The target was a DinB family protein from Reichenbachiella. Its site comprised one face of a helical stretch and the neighboring loop, a surface mixing acidic, small polar and hydrophobic side chains.

Target sequence: MDIKPASQRILDQLTYLLENLTNDEYSKTLSVLHDNSIGQHMRHTLEFFTCLMTGRPLGLVNYDERERDVFLESNTLEALSTISTLKVEFANIVDNQPLILVRQGYDLSSNEKHEVESNLYRELIYNIEHAVHHMALMKIGLKEIKSELELPKDFGVASSTIKFRQSQQASA

Starting minibinder, 65 residues: MTPEEREQQRKVTREIIGNAQTRLARRLADFEEQGSVEAYHRDKIVKKLQAELAAQLARYERLTQ

Predicted structure:
């Protein structure tokens, strides 16, 4: 149940970042990011969330075959529109549901696909943690291109870390 | 479905429709700037957004009956 508020908080933090970048800043490749851009990390994050929500009504999710949309990494308004759809879709989740995770096997000589039993909430947890990792990289990129922009202090910080910090403050 | 749930679903569907229309319009403008409206109509993402929009419009229509 708290997973939906956590998803919304991540999307709100991404919204704040996008609202404070120009398309040039967003798409600029940075050596500190191994010649990737903040936009590329954003696109990857949003594509995973979108892949989950697209697969949800089908009972299947396959991140390896997710739709790739390079416009998401060059246009902040397009990323914002994608987030708006995700926020609405996440708000409309009422219950967990079974899902099959389809993925490529680890054997590089084979194209066999593997099916793993999963569920919507487990995949949301994965997507939140995946987002947190990319957000840490976006933060590094932001310090390089726009150091004066102040992010929320918990930007790209895991929910468990935030709760631990809050419990230490309440005890004080 | 209760009347409140149906109304909430209509609002959700309208927002998804609006976002898809905005995304399509933005992509059309991008293709026009690049000088190829014909490429817009063949683009894989545009086709997927159009299919999604059509599905959501049909859903909205069912929710208003």

Every structure here was a computed model, and every binding outcome a prediction drawn from such models rather than a measurement.

At the outset, the binder's first helix ran from the target's Asn92 and Val88, past Thr85 and Ser81, to Glu78, Leu77 and Phe71. Its third helix met the target loop carrying Glu67 and Asp69. Each design was built from, and compared with, the best one so far, called the incumbent.

The change p.Arg26Glu was strongly disfavored by the calculation. On the binder's first helix, Arg26 had rested against the target's Phe71, Leu77 and Glu78, forming a salt bridge to Glu78 and a hydrogen bond to Ser81. The variant could not be placed reliably, but repulsion between the new glutamate and Glu78 was a plausible cause.

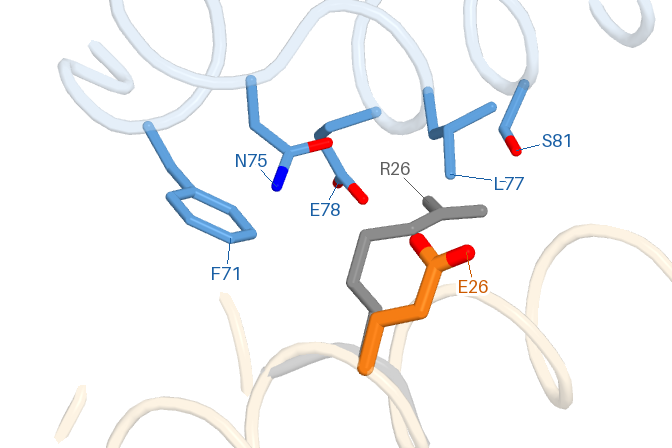
The p.Arg26Glu variant laid onto the incumbent's pose, with the old side chain gray, the new one orange, and target Phe71, Leu77, Glu78 and Ser81 blue. The close-ups each come from a single predicted structure, whose polar contacts are dashed; the description keeps to bonds found in a majority of the models.

One position along, p.Arg27Tyr was predicted to be severely damaging. The binder's Arg27 had paired with the target's Asp69 and Glu78 while leaning on Phe71. Tyrosine offered a ring but no positive charge for those carboxylates, which may explain why no dependable complex emerged.

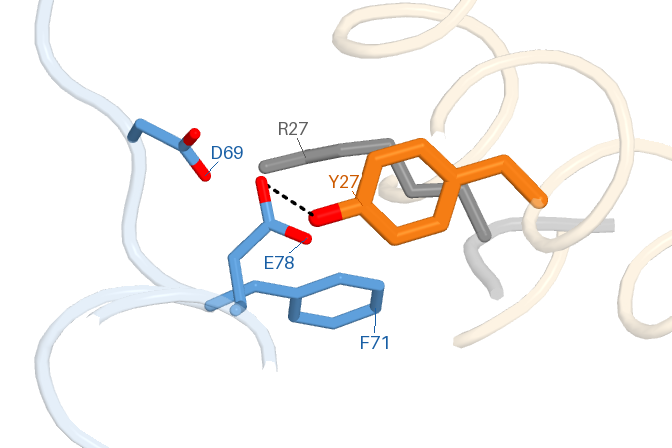
The p.Arg27Tyr change beside target Asp69, Phe71 and Glu78.

A design carrying p.Arg26Phe was much less likely to bind, by the model. Phenylalanine could supply neither the arginine's salt bridge to target Glu78 nor its hydrogen bond to Ser81, and a rigid ring may have fitted poorly where a flexible chain had lain. The binder's placement was too uncertain to check this.

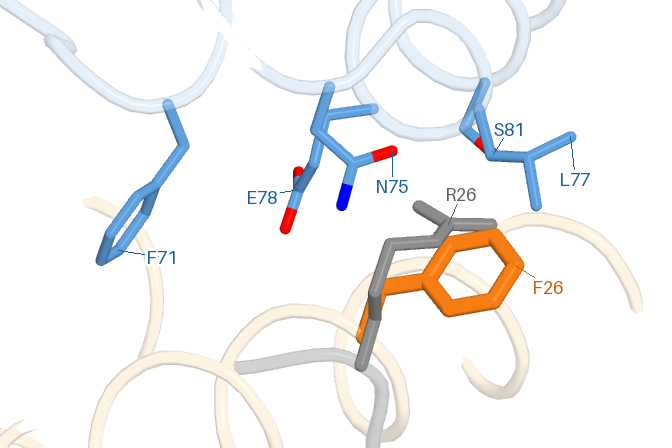
The p.Arg26Phe change with target Phe71, Leu77, Glu78 and Ser81.

The calculation strongly favored p.Val12Asp, early in the first helix. Valine had touched the target's Val88, and aspartate did the same, so the contacts did not explain the gain. This design became the incumbent, and Asp12 was carried forward.

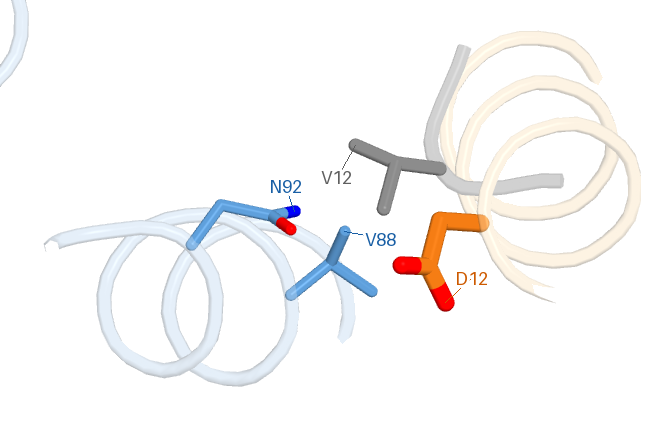
The p.Val12Asp change near target Val88 and Asn92.

Together, p.Glu15Ile and p.Ile45Phe were predicted to be advantageous. On the first helix, Ile15 kept the glutamate's contact with target Val88, giving that hydrophobic residue a nonpolar partner. On the third, Phe45 lay along the target's Glu67, Arg68 and Asp69, whereas isoleucine had reached only Glu67 and Asp69. The binder's Arg23 meanwhile lost its salt bridge to Asp69. Better packing may have outweighed that loss, though neither change could be credited alone. Both were kept.

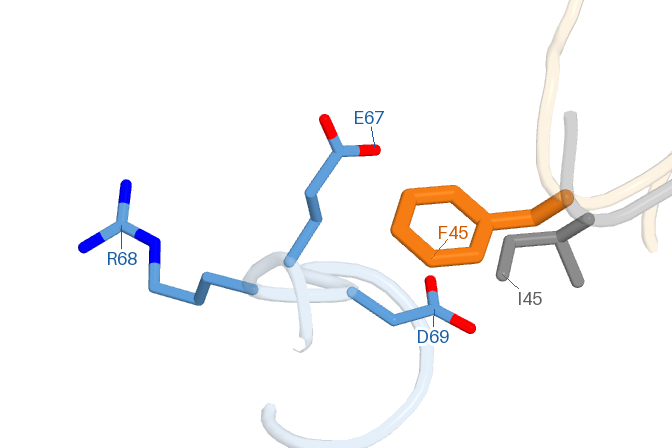
The p.Ile45Phe change beside target Glu67, Arg68 and Asp69.

On this new incumbent, p.Arg26Tyr was predicted to be very harmful. Tyrosine still met the target's Leu77 and Glu78, but gave up the arginine's contact with Phe71, salt bridge to Glu78 and hydrogen bond to Ser81. Among other shifts, the binder's Arg23 regained its pairing with target Asp69, while binder Lys44 stopped resting against target Glu67. Taken with the phenylalanine result, this suggested that an aromatic ring suited position 26 poorly.

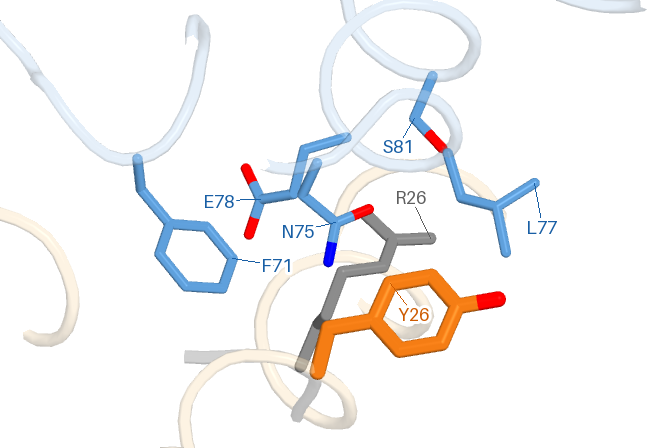
The p.Arg26Tyr change with target Phe71, Leu77, Glu78 and Ser81.

Tried again in the updated background, p.Arg27Tyr was heavily disfavored by the calculation. The arginine had still been bridging the target's Asp69 and Glu78, and without it the model found no convincing arrangement. The changes accepted elsewhere had apparently not made it dispensable.

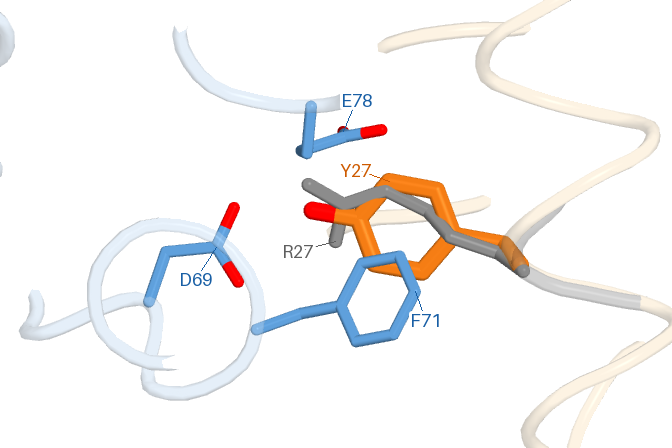
The p.Arg27Tyr variant laid onto the incumbent's pose, with target Asp69, Phe71 and Glu78.

Combining p.Asn19Ser with p.Lys44Val made the design far less likely to bind, by the model. In the middle of the first helix, Asn19 had hydrogen-bonded to the target's Ser84 and Thr85. On the third, Lys44 had lain against target Glu67 in a salt bridge. Serine has a shorter reach than asparagine, and valine is uncharged and a poor helix former. Either could have contributed, and there was no trustworthy complex to inspect.

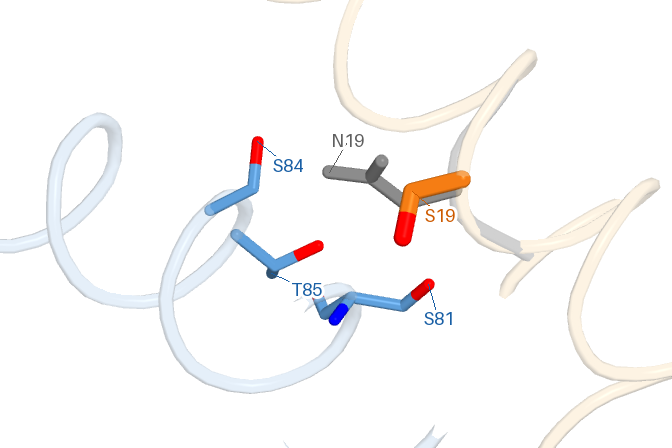
The p.Asn19Ser change, with the variant laid onto the incumbent's pose beside target Ser81, Ser84 and Thr85.

Toward the end of the first helix, p.Asp30His was predicted to be helpful. Both side chains touched the target's Phe71, but histidine's ring may have been a better companion for it, and the change removed a negative charge near an acidic surface. The salt bridge from binder Arg23 to target Asp69 also returned. His30 joined the incumbent.

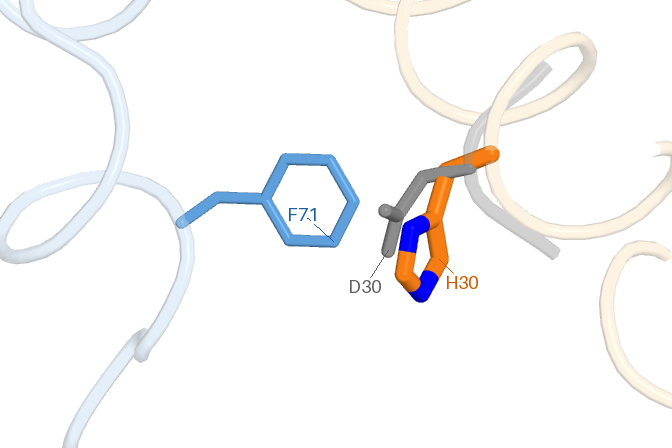
The p.Asp30His change next to target Phe71.

The pair p.Arg27Tyr and p.Lys48Ile was predicted to be highly damaging. It removed the charges through which Arg27 had engaged the target's Asp69 and Glu78, and Lys48, on the binder's third helix, had engaged Glu67. The binder's position was left unresolved. Because p.Arg27Tyr had already fared badly alone, this design revealed little about Lys48.

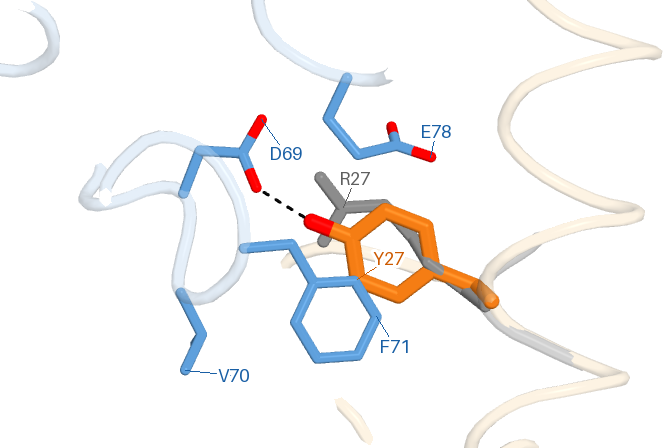
The p.Arg27Tyr change among target Asp69, Val70, Phe71 and Glu78.

A design with p.Ile16Leu, p.Asn19His and p.Phe45Arg was sharply disfavored by the calculation. In the incumbent, Ile16 had nestled against the target's Thr85 and Val88, Asn19 had hydrogen-bonded to Ser84, Thr85 and the backbone of Ser81, and Phe45 had covered the target loop. A bulkier histidine might have disrupted those closely spaced hydrogen bonds, but with simultaneous changes and no reliable placement, the cause remained open.

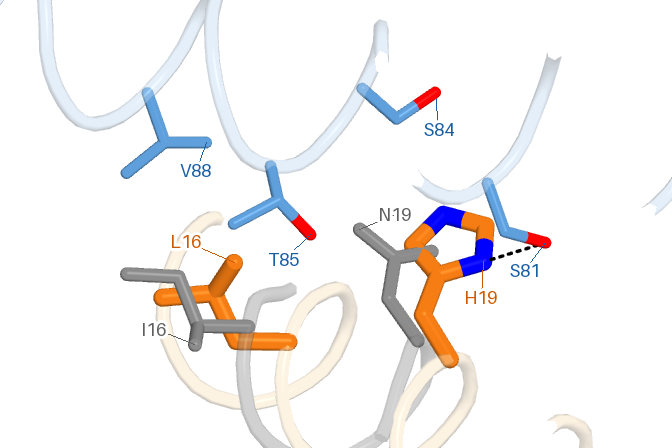
The p.Asn19His and p.Ile16Leu changes with target Ser81, Ser84, Thr85 and Val88.

With p.Arg26Leu, p.Glu32Lys and p.Tyr60Leu, the design was more likely to bind, by the model. Leu26 preserved the packing against target Leu77 and Glu78 without the salt bridge. Binder positions 32 and 60, on the first and third helices, had no consistent contact with the target before or after. Elsewhere, the binder's Arg23 gained a hydrogen bond to target Thr82, its Arg27 settled against Glu78, and its Phe31 reached Phe71.

No single change could claim the gain, but position 26 evidently did not require a positive charge in this background. Leucine may have stood in for arginine's aliphatic stem in a way that rings and glutamate could not. All three changes were carried forward.

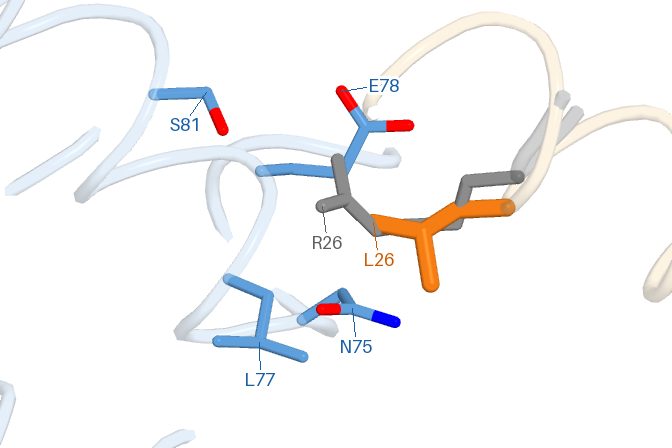
The p.Arg26Leu change beside target Asn75, Leu77, Glu78 and Ser81.

The changes p.Phe31Tyr and p.His41Glu were predicted to be tolerated, with no clear advantage. Tyrosine met the target's Phe71 as phenylalanine had, so the ring contact survived the added hydroxyl. Position 41, on the binder's second helix, made no lasting contact with the target in either form. The incumbent stayed.

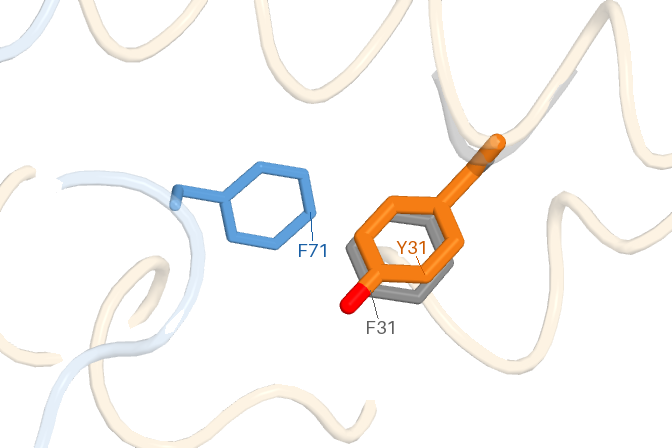
The p.Phe31Tyr change next to target Phe71.

The calculation neither favored nor disfavored p.Phe45Leu. Leucine retained contact with the target's Glu67 and Asp69 but not Arg68, while the binder's Thr22 picked up a contact with target Leu77. A smaller hydrophobic side chain thus seemed adequate against the loop, although Phe45 remained in the incumbent.

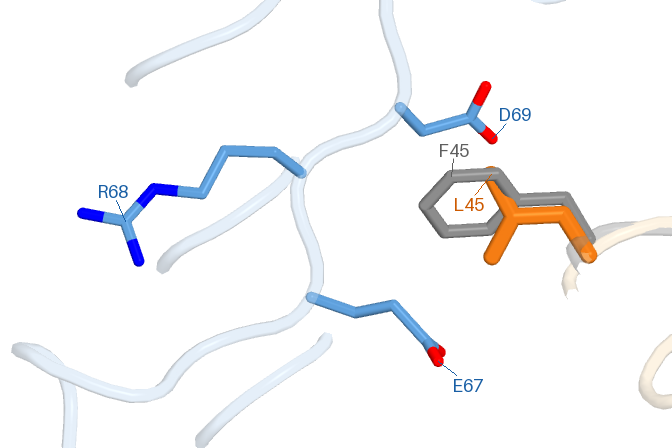
The p.Phe45Leu change along target Glu67, Arg68 and Asp69.

Next door, p.Lys44Gly was predicted to be harmless but no improvement. Glycine lost both the packing and the salt bridge with target Glu67, implying that they contributed little, as is common for exposed ion pairs. This cast suspicion on p.Asn19Ser in the earlier paired design, though valine at position 44 need not have behaved like glycine. Lys44 was retained.

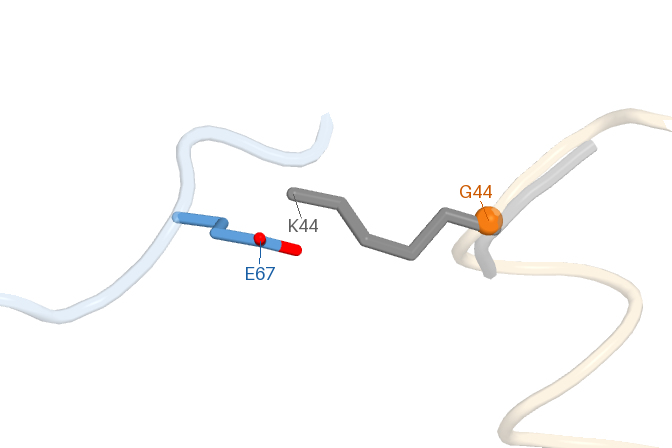
The p.Lys44Gly change near target Glu67.

The change p.Arg23Ile left the design much less likely to bind, by the model. Isoleucine, on the first helix, still touched the target's Glu78 and Ser81, but the salt bridges to Asp69 and Glu78 and the hydrogen bond to Thr82 were gone. Packing alone apparently could not satisfy this polar part of the site, and the change was not kept.

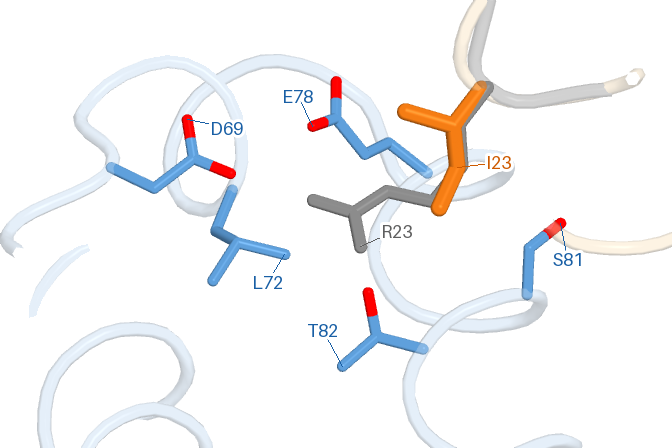
The p.Arg23Ile change among target Asp69, Glu78, Ser81 and Thr82.

The best design overall carried p.Val12Asp, p.Glu15Ile, p.Arg26Leu, p.Asp30His, p.Glu32Lys, p.Ile45Phe and p.Tyr60Leu, and the calculation strongly favored it over the start.

Final sequence: MTPEEREQQRKDTRIIIGNAQTRLALRLAHFKEQGSVEAYHRDKFVKKLQAELAAQLARLERLTQ

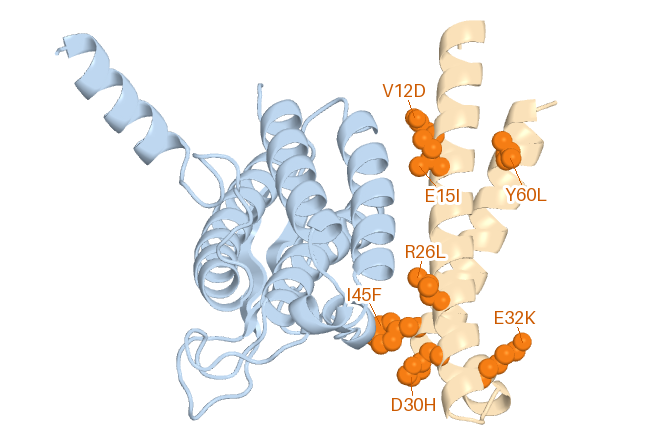
The whole final complex, with the target pale blue, the binder pale orange, and side chains that differ from the start as orange spheres.

Above all, the predictions favored arginines at binder positions 23 and 27, facing the target's Asp69 and Glu78. Around that charged center, the preferred design placed an aliphatic Leu26 against target Leu77, and the rings of His30 and Phe31 against target Phe71, with tyrosine tolerated at 31. Its Asn19 hydrogen-bonded to the target's Ser81, Ser84 and Thr85, although that asparagine was never tested alone.

Near target Val88, the favored binder had hydrophobic Ile15 and Ile16, and aspartate rather than valine at position 12. In the final model, that aspartate also hydrogen-bonded to target Asn92. Against the target loop, phenylalanine or leucine served at binder position 45, and Lys44 appeared optional. The substitutions to avoid, by the model, were glutamate, phenylalanine or tyrosine at 26, tyrosine at 27 and isoleucine at 23, along with, more tentatively, replacement of Asn19.